Fitting a helical minibinder to an ester cyclase

An exposed set of beta strands poses a mixed chemical problem, because aliphatic, polar and charged side chains lie next to one another. Covering a nonpolar group releases water favorably, whereas covering a polar one carries a cost unless it receives a new partner. Such was the surface considered here, on an ester cyclase from Geodermatophilus.

The target sequence was: MSEAVFRAHIEQIWNDQDPAGIERFIARTYRGHDPAEPETIVGVDGYKEHFRVLTTAFPDMRITIEETLGVADRVTARWFVEATHRGDFGGIPPTGVRVRVQGISVVRIASRQLVEEHGITDALGLMRQLGVVPGTVRPPSILV

The starting design, a helical minibinder of 63 residues, was: MSEEEFRRNQLLFYSAYLLIKSGASDEVVLEVLSKMSPEYRRRVRENYPEFFEKYLPRLPDDS

This is the structural model for those sequences.
Amino acid sequence: MSEAVFRAHIEQIWNDQDPAGIERFIARTYRGHDPAEPETIVGVDGYKEHFRVLTTAFPDMRITIEETLGVADRVTARWFVEATHRGDFGGIPPTGVRVRVQGISVVRIASRQLVEEHGITDALGLMRQLGVVPGTVRPPSILV
Amino acid sequence: MSEEEFRRNQLLFYSAYLLIKSGASDEVVLEVLSKMSPEYRRRVRENYPEFFEKYLPRLPDDS
Repeated sequence: MSEAVFRAHIEQIWNDQDPAGIERFIARTYRGHDPAEPETIVGVDGYKEHFRVLTTAFPDMRITIEETLGVADRVTARWFVEATHRGDFGGIPPTGVRVRVQGISVVRIASRQLVEEHGITDALGLMRQLGVVPGTVRPPSILV
Repeated sequence: MSEEEFRRNQLLFYSAYLLIKSGASDEVVLEVLSKMSPEYRRRVRENYPEFFEKYLPRLPDDS
């Protein structure tokens, strides 16, 4: 059940880019954390802003879920996103570069909604692909 | 270890890390860590002893 909810929210919100999915799958109490994000994503409104930012920068983004694992009320997922950088991204003007970025998410699900999310996105890999970081910078050592 | 086995263990490792940061119960964290292969779990004991300190002694010793 929780893994199906996780997969459904990715498909409707991110792959179909249907913002009605945000109201459906994102709890009013949602909090999202990723070291690559400067601030906690808070609630439905924060999720909508996060959605707007990413889909503006990467309007053709598509997320592929490689593997999920359900443990109690939590889902862990390994995924990658493929996209073309066609809009402003945190002050980086569009580069036209096609990127592939991997990530891992852990979400807590209650009442068929995401209530808390912790993610690790390969942000250094993204910046290298966009040409804003030299290729010799090594990723963080937390990758075993 | 096969590439597929390595990627599964990597998911388990990062899942445990993120579960801890999310405030998950010890039982949830231990369940995830217990699914790691013995070889990978030994690497975790060696490389991240302080971070997983309260969990690692409570797992099977598969040396």

All structures and binding outcomes were computed, and none was checked by experiment. Each round applied mutations to the parent, meaning the best design so far. The starting design could not be placed reliably on the target, so it offered no contacts to reason from.

Round 1 tested Y14F/S15T in the binder's first helix, and predicted affinity was compromised. The mutations removed a hydroxyl from an aromatic ring and added a methyl branch next door. Neither design had a dependable pose, so contacts could not explain the loss, and the parent stayed.

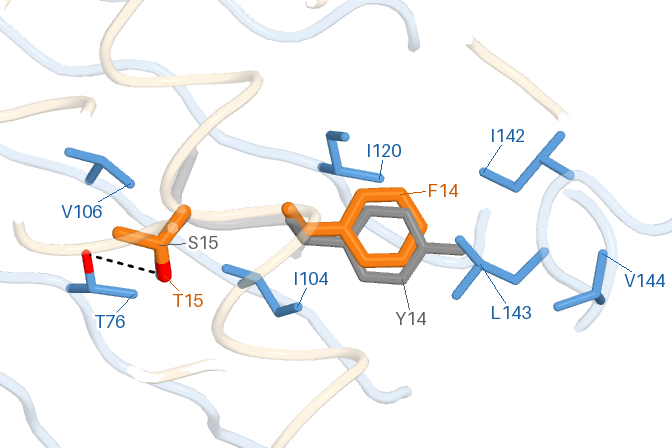
Y14F/S15T is shown near target residues including Thr76, Ile104 and Leu143, with old side chains gray, new ones orange and target residues blue. Dashes in these pictures mark polar contacts in a single prediction; the text goes by what most predictions agree on, which may be fewer bonds.

In round 2, A24G/V32L seemed to leave predicted complex formation about where the parent had it. The binder's Leu32, in the second helix, rested against target Val71, while Gly24, in a loop, found no lasting partner. This nonpolar contact came with no clear gain, and the pair was not kept.

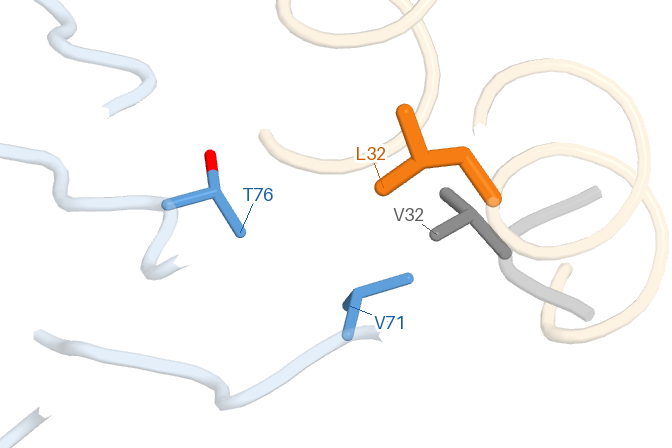
V32L is shown with target Val71 and Thr76.

With A24G/V28E in round 3, the target was predicted to be engaged worse than by the parent. The mutations made the loop more flexible and put a charge in place of a nonpolar side chain in the second helix. No reliable pose emerged to show what had mattered, and both were dropped.

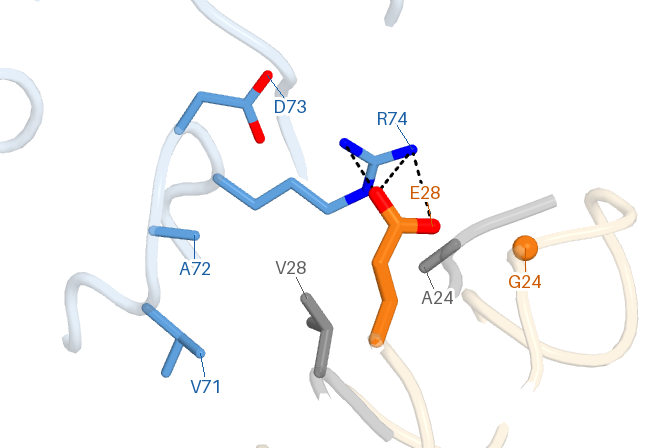
A24G/V28E is shown with target Val71, Ala72, Asp73 and Arg74.

The predicted effect of L11I/G23N/Y48I on binding, in round 4, was detrimental. Position 11 lay in the binder's first helix and the other two in loops. Isoleucine generally suits a helix less well than leucine, but with three mutations and an uncertain placement the cause remained open.

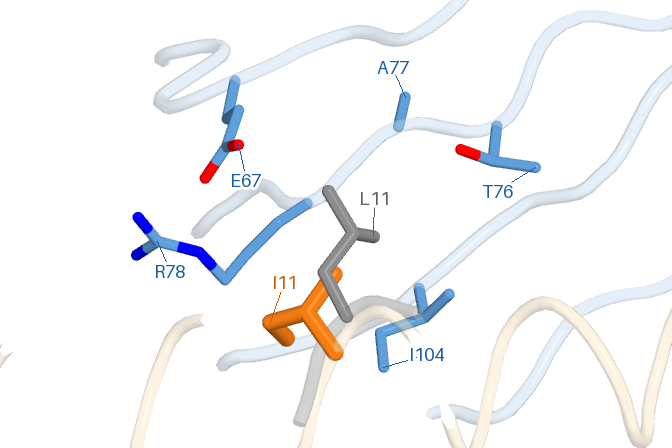
L11I is shown with target Glu67, Thr76, Ala77, Arg78 and Ile104.

Round 5 introduced L18M/K21R/Y40F, and expected affinity fell. All were conservative exchanges, two in the first helix and one in the third. The binder again lacked a settled position on the target, leaving the decline unexplained.

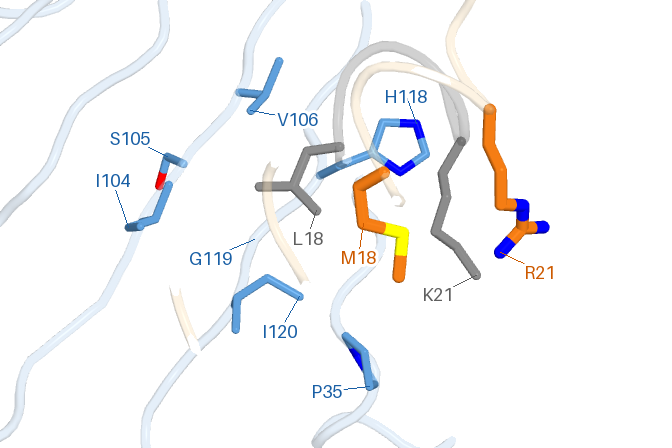
L18M/K21R is shown near target Ile104, Val106, His118 and Ile120.

Relative to the parent, R8K/K21T in round 6 seemed to disfavor complex formation in the prediction. Within the first helix, one mutation preserved a positive charge and the other removed one. There were no trustworthy contacts to compare, and the starting design remained the parent.

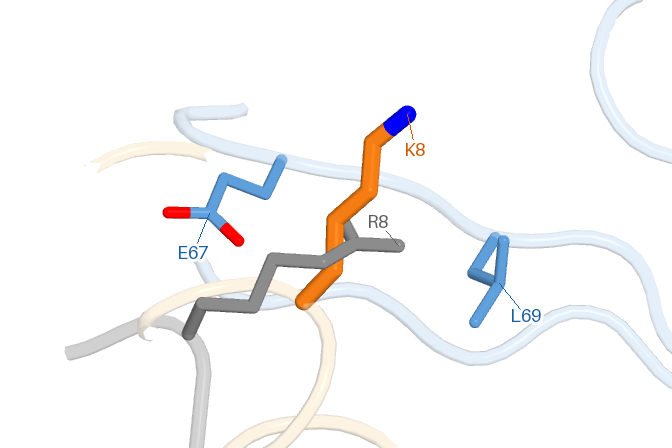
R8K is shown with target Glu67 and Leu69.

With S22N/Y48I in round 7, modelled engagement of the target was poorer than the parent's. A small hydroxyl side chain in the first helix became a larger amide, and a loop lost an aromatic ring. The pose was too uncertain to implicate either change.

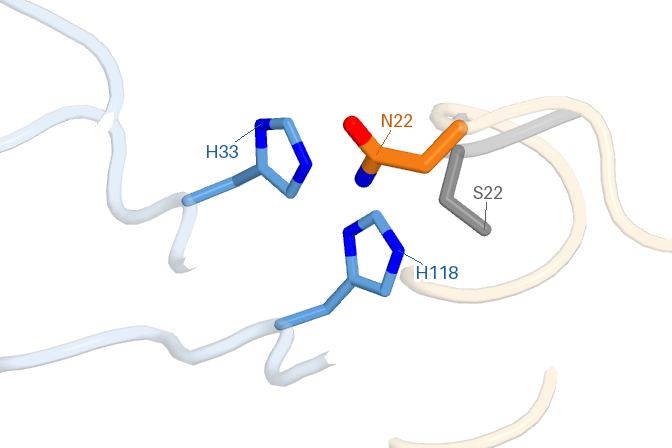
S22N is shown with target His33 and His118, the old binder laid onto the new pose.

In round 8, the computed effect of L18F/K21A on binding was unfavorable. The first helix gained a rigid ring and, about a turn away, lost a long charged side chain. Again no credible interface was available to interpret, and the mutations were discarded.

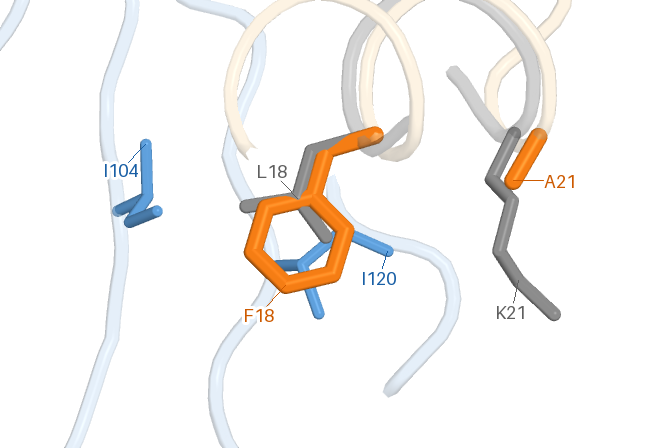
L18F/K21A is shown with target Ile104 and Ile120, the old binder laid onto the new pose.

Round 9 tried Y17I/Y48R, and predicted affinity was essentially unaltered. Neither the binder's Ile17, in the first helix, nor its loop residue Arg48 kept in touch with the target, which was consistent with a neutral result. The parent was retained.

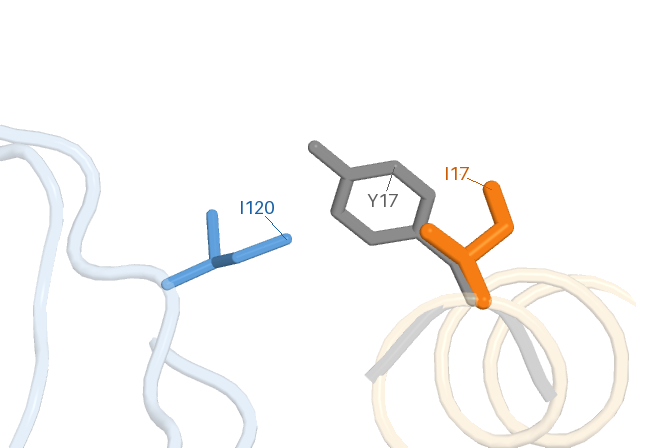
Y17I is shown with target Ile120.

In round 10, R8H/E27D was predicted to favor complex formation relative to the parent. The binder now took a definite position, with His8 of its first helix lying against target Glu67 and hydrogen bonding to it. Binder Asp27, in the second helix, made no persistent contact. The histidine offered a plausible explanation, although the two mutations were not tested separately. Both were carried forward in the new parent.

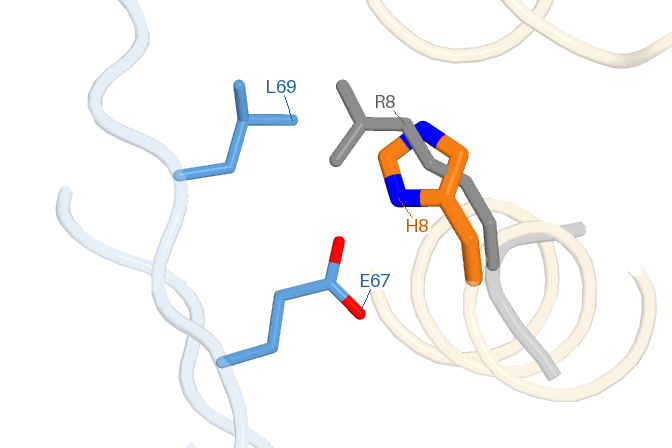
R8H is shown with target Glu67 and Leu69.

With S22A/E31R in round 11, the target was expected to be engaged about as well as by the parent. Binder position 22, in the first helix, lay against target His118 before and after, and position 31, in the second, stayed against target Val71. Glutamate and arginine can both offer methylene groups to a valine, which may be why the charge reversal was tolerated. Neither mutation was adopted.

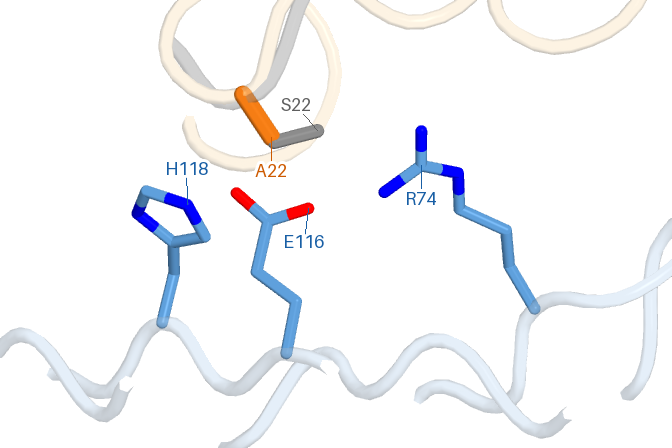
S22A is shown with target Arg74, Glu116 and His118.

The predicted effect of Y14K/L18I, in round 12, was strongly detrimental. In the parent's first helix, Tyr14 had covered target Ile104, Ile142 and Leu143 and hydrogen bonded to the Leu143 backbone. Binder Leu18 had nestled among target Val106, His118, Gly119 and Ile120. After mutation, the binder could no longer be placed reliably. Disturbing two neighbors on a largely nonpolar patch probably spoiled the fit, but the blame could not be divided, and the parent stood.

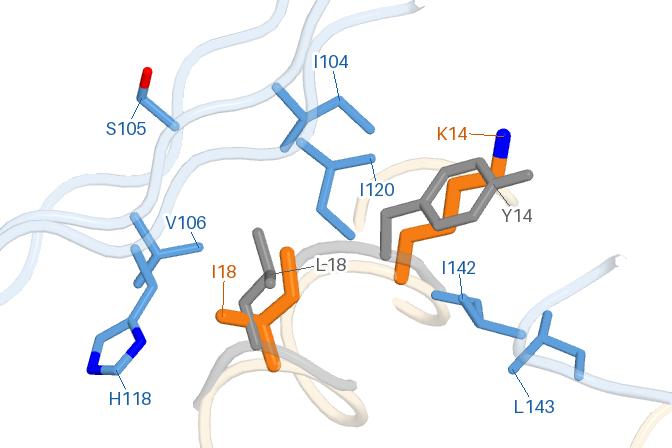
Y14K/L18I is shown near target Ile104, Val106, His118, Ile120, Ile142 and Leu143.

Round 13 brought H8R/L11W/L56V, and predicted affinity improved greatly. In the binder's first helix, Leu11 had touched target Glu67, Thr76, Ala77, Arg78 and Ile104. Trp11 kept all of these, extended to target Thr68 and Leu69, and made hydrogen bonds to Thr76 and the Ala77 backbone. An indole combines a broad nonpolar face with an NH donor, which plausibly suited this mixed surface. The binder's restored Arg8 stayed against target Glu67, with a salt bridge in place of the histidine's hydrogen bond. Position 56, in the fourth helix, had no steady partner in either form.

The interface also shifted elsewhere. Binder Glu4 gained a salt bridge to target Arg78, while target Arg74 gained a hydrogen bond with binder Ser22 and packing from binder Val28. Binder Tyr17, Ala24 and Val32 lost their packing against target Ile120, Arg74 and Val71, respectively. The tryptophan was an attractive explanation for the gain, but no variant isolated it. All three mutations passed into the new parent.

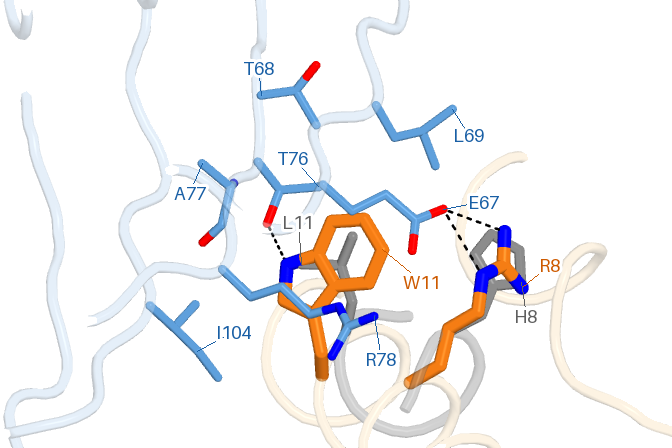
H8R/L11W is shown with target Glu67, Thr68, Leu69, Thr76, Ala77, Arg78 and Ile104.

Relative to that parent, R8A/Y40M in round 14 was predicted to disfavor complex formation markedly. Binder Ala8 only grazed target Glu67 and Arg78, and the arginine's salt bridge was gone. So were the bridges from binder Glu4 to target Arg78 and from binder Arg7 to target Glu66. In the third helix, Tyr40 had merely brushed target Leu143, and Met40 held no contact. Binder Tyr17 and Val32 gained packing on target Leu143 and Leu69, and binder Arg7 no longer crowded the like-charged target Arg78, but these changes did not compensate. The lost ion pairs seemed the likeliest cause, and the variant was set aside.

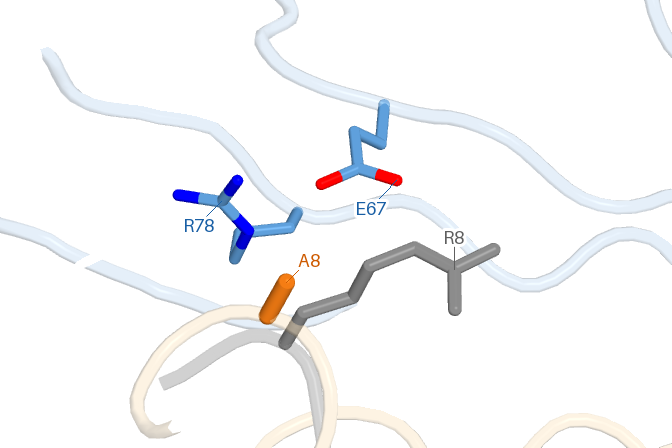
R8A is shown with target Glu67 and Arg78.

With Q10T/W11H/F13I in round 15, modelled engagement was far worse than the parent's. In the binder's first helix, Gln10 had skimmed target Leu143, Phe13 had leaned on target Ile142 and Leu143, and Trp11 had spread across the strands. The variant had no dependable pose and was rejected. Shrinking two large aromatic side chains probably removed too much packing surface, although the individual contributions were unknown.

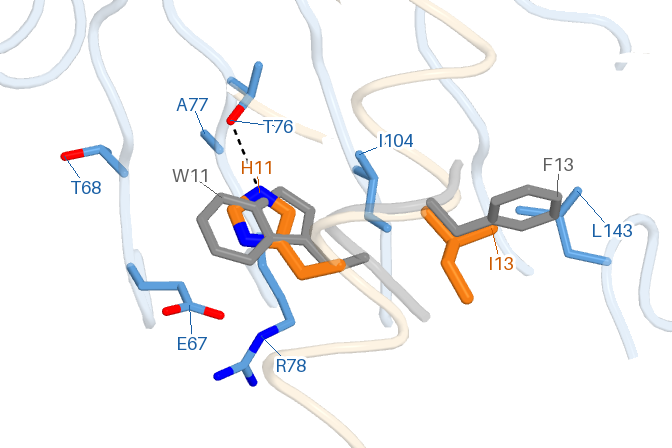
W11H/F13I is shown near target Glu67, Thr76, Arg78, Ile104 and Leu143.

In round 16, the computed effect of E4L/A24P on binding was detrimental. Glu4, early in the binder's first helix, had paired with target Arg78, which the uncharged Leu4 scarcely reached. In the binder's loop, Pro24 pressed on target Arg74 more fully than alanine had, but binder Ser22 lost its hydrogen bond to that arginine. The extra packing apparently did not repay the lost polar interactions, and the parent was kept.

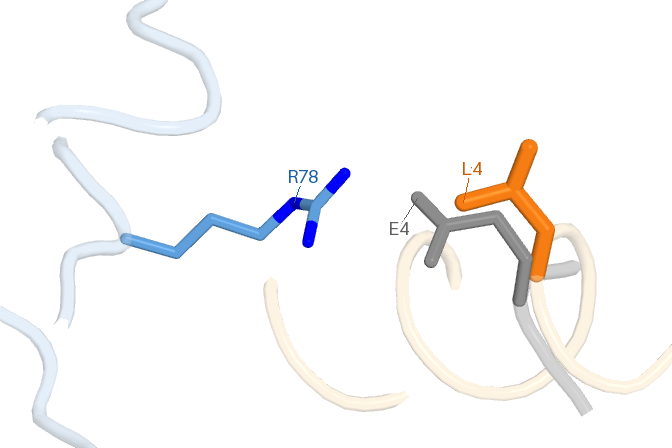
E4L is shown with target Arg78.

Round 17 tested Y14R/R42E, and predicted affinity improved. In the binder's first helix, Tyr14 had contacted target Ile104 and Ile142, whereas Arg14 retained only Ile104, which binder Leu18 now reached as well. Position 42, in the third helix, had no lasting target contact with either charge. The contacts explained the gain only in part: Leu18 may have settled more snugly, or the charge reversal may have acted indirectly. Since a positive residue was accepted at position 14, charge alone was unlikely to explain round 12. Both mutations were kept.

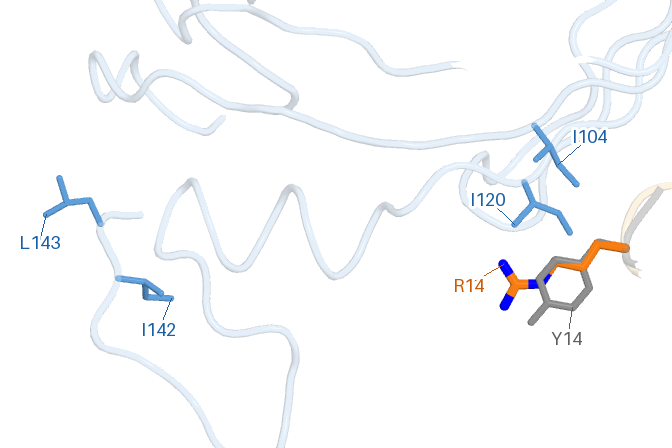
Y14R is shown with target Ile104, Ile120, Ile142 and Leu143.

The design from round 17 was the best overall, with a confidently modelled interface and far better predicted binding than the start. It carried L11W/Y14R/E27D/R42E/L56V, position 8 having returned to arginine.

Its sequence was: MSEEEFRRNQWLFRSAYLLIKSGASDDVVLEVLSKMSPEYRERVRENYPEFFEKYVPRLPDDS

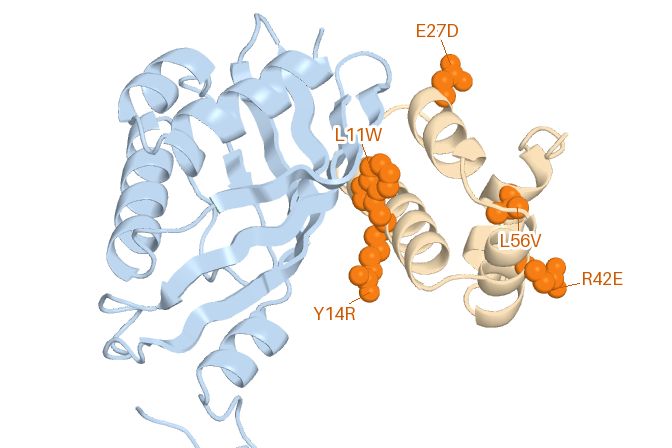
The whole final complex is shown with the target pale blue, the binder pale orange and the side chains that differ from the start as orange spheres.

Taken together, the predictions favored a binder whose first helix lay across the target's strands, with a large aromatic residue at position 11. Tryptophan there combined broad packing with hydrogen bonds to target Thr76 and the Ala77 backbone. Farther along, the favored design used aliphatic side chains, with binder Leu18 against target Ile104, Val106, His118 and Ile120, and binder Leu19 against target Arg74 and Val106. Binder position 14 accepted tyrosine or arginine against target Ile104. Binder Ser15 and Ser22 hydrogen bonded to target Thr76 and Arg74, respectively. The second helix supplied supporting packing, placing Val28 and Glu31 on target Val71, and Val32 and Lys35 on target Leu69.

The predictions also favored complementary charges early in the first helix: binder Glu4 opposite target Arg78, binder Arg7 opposite target Glu66, and binder Arg8 opposite target Glu67. They disfavored designs that put a nonpolar residue at position 4 or 8, shrank the aromatics at 11 and 13, or replaced Leu18, even with another hydrophobic residue. Each of these warnings came from mutations made in combination, so each applied more firmly to the combination than to any single residue.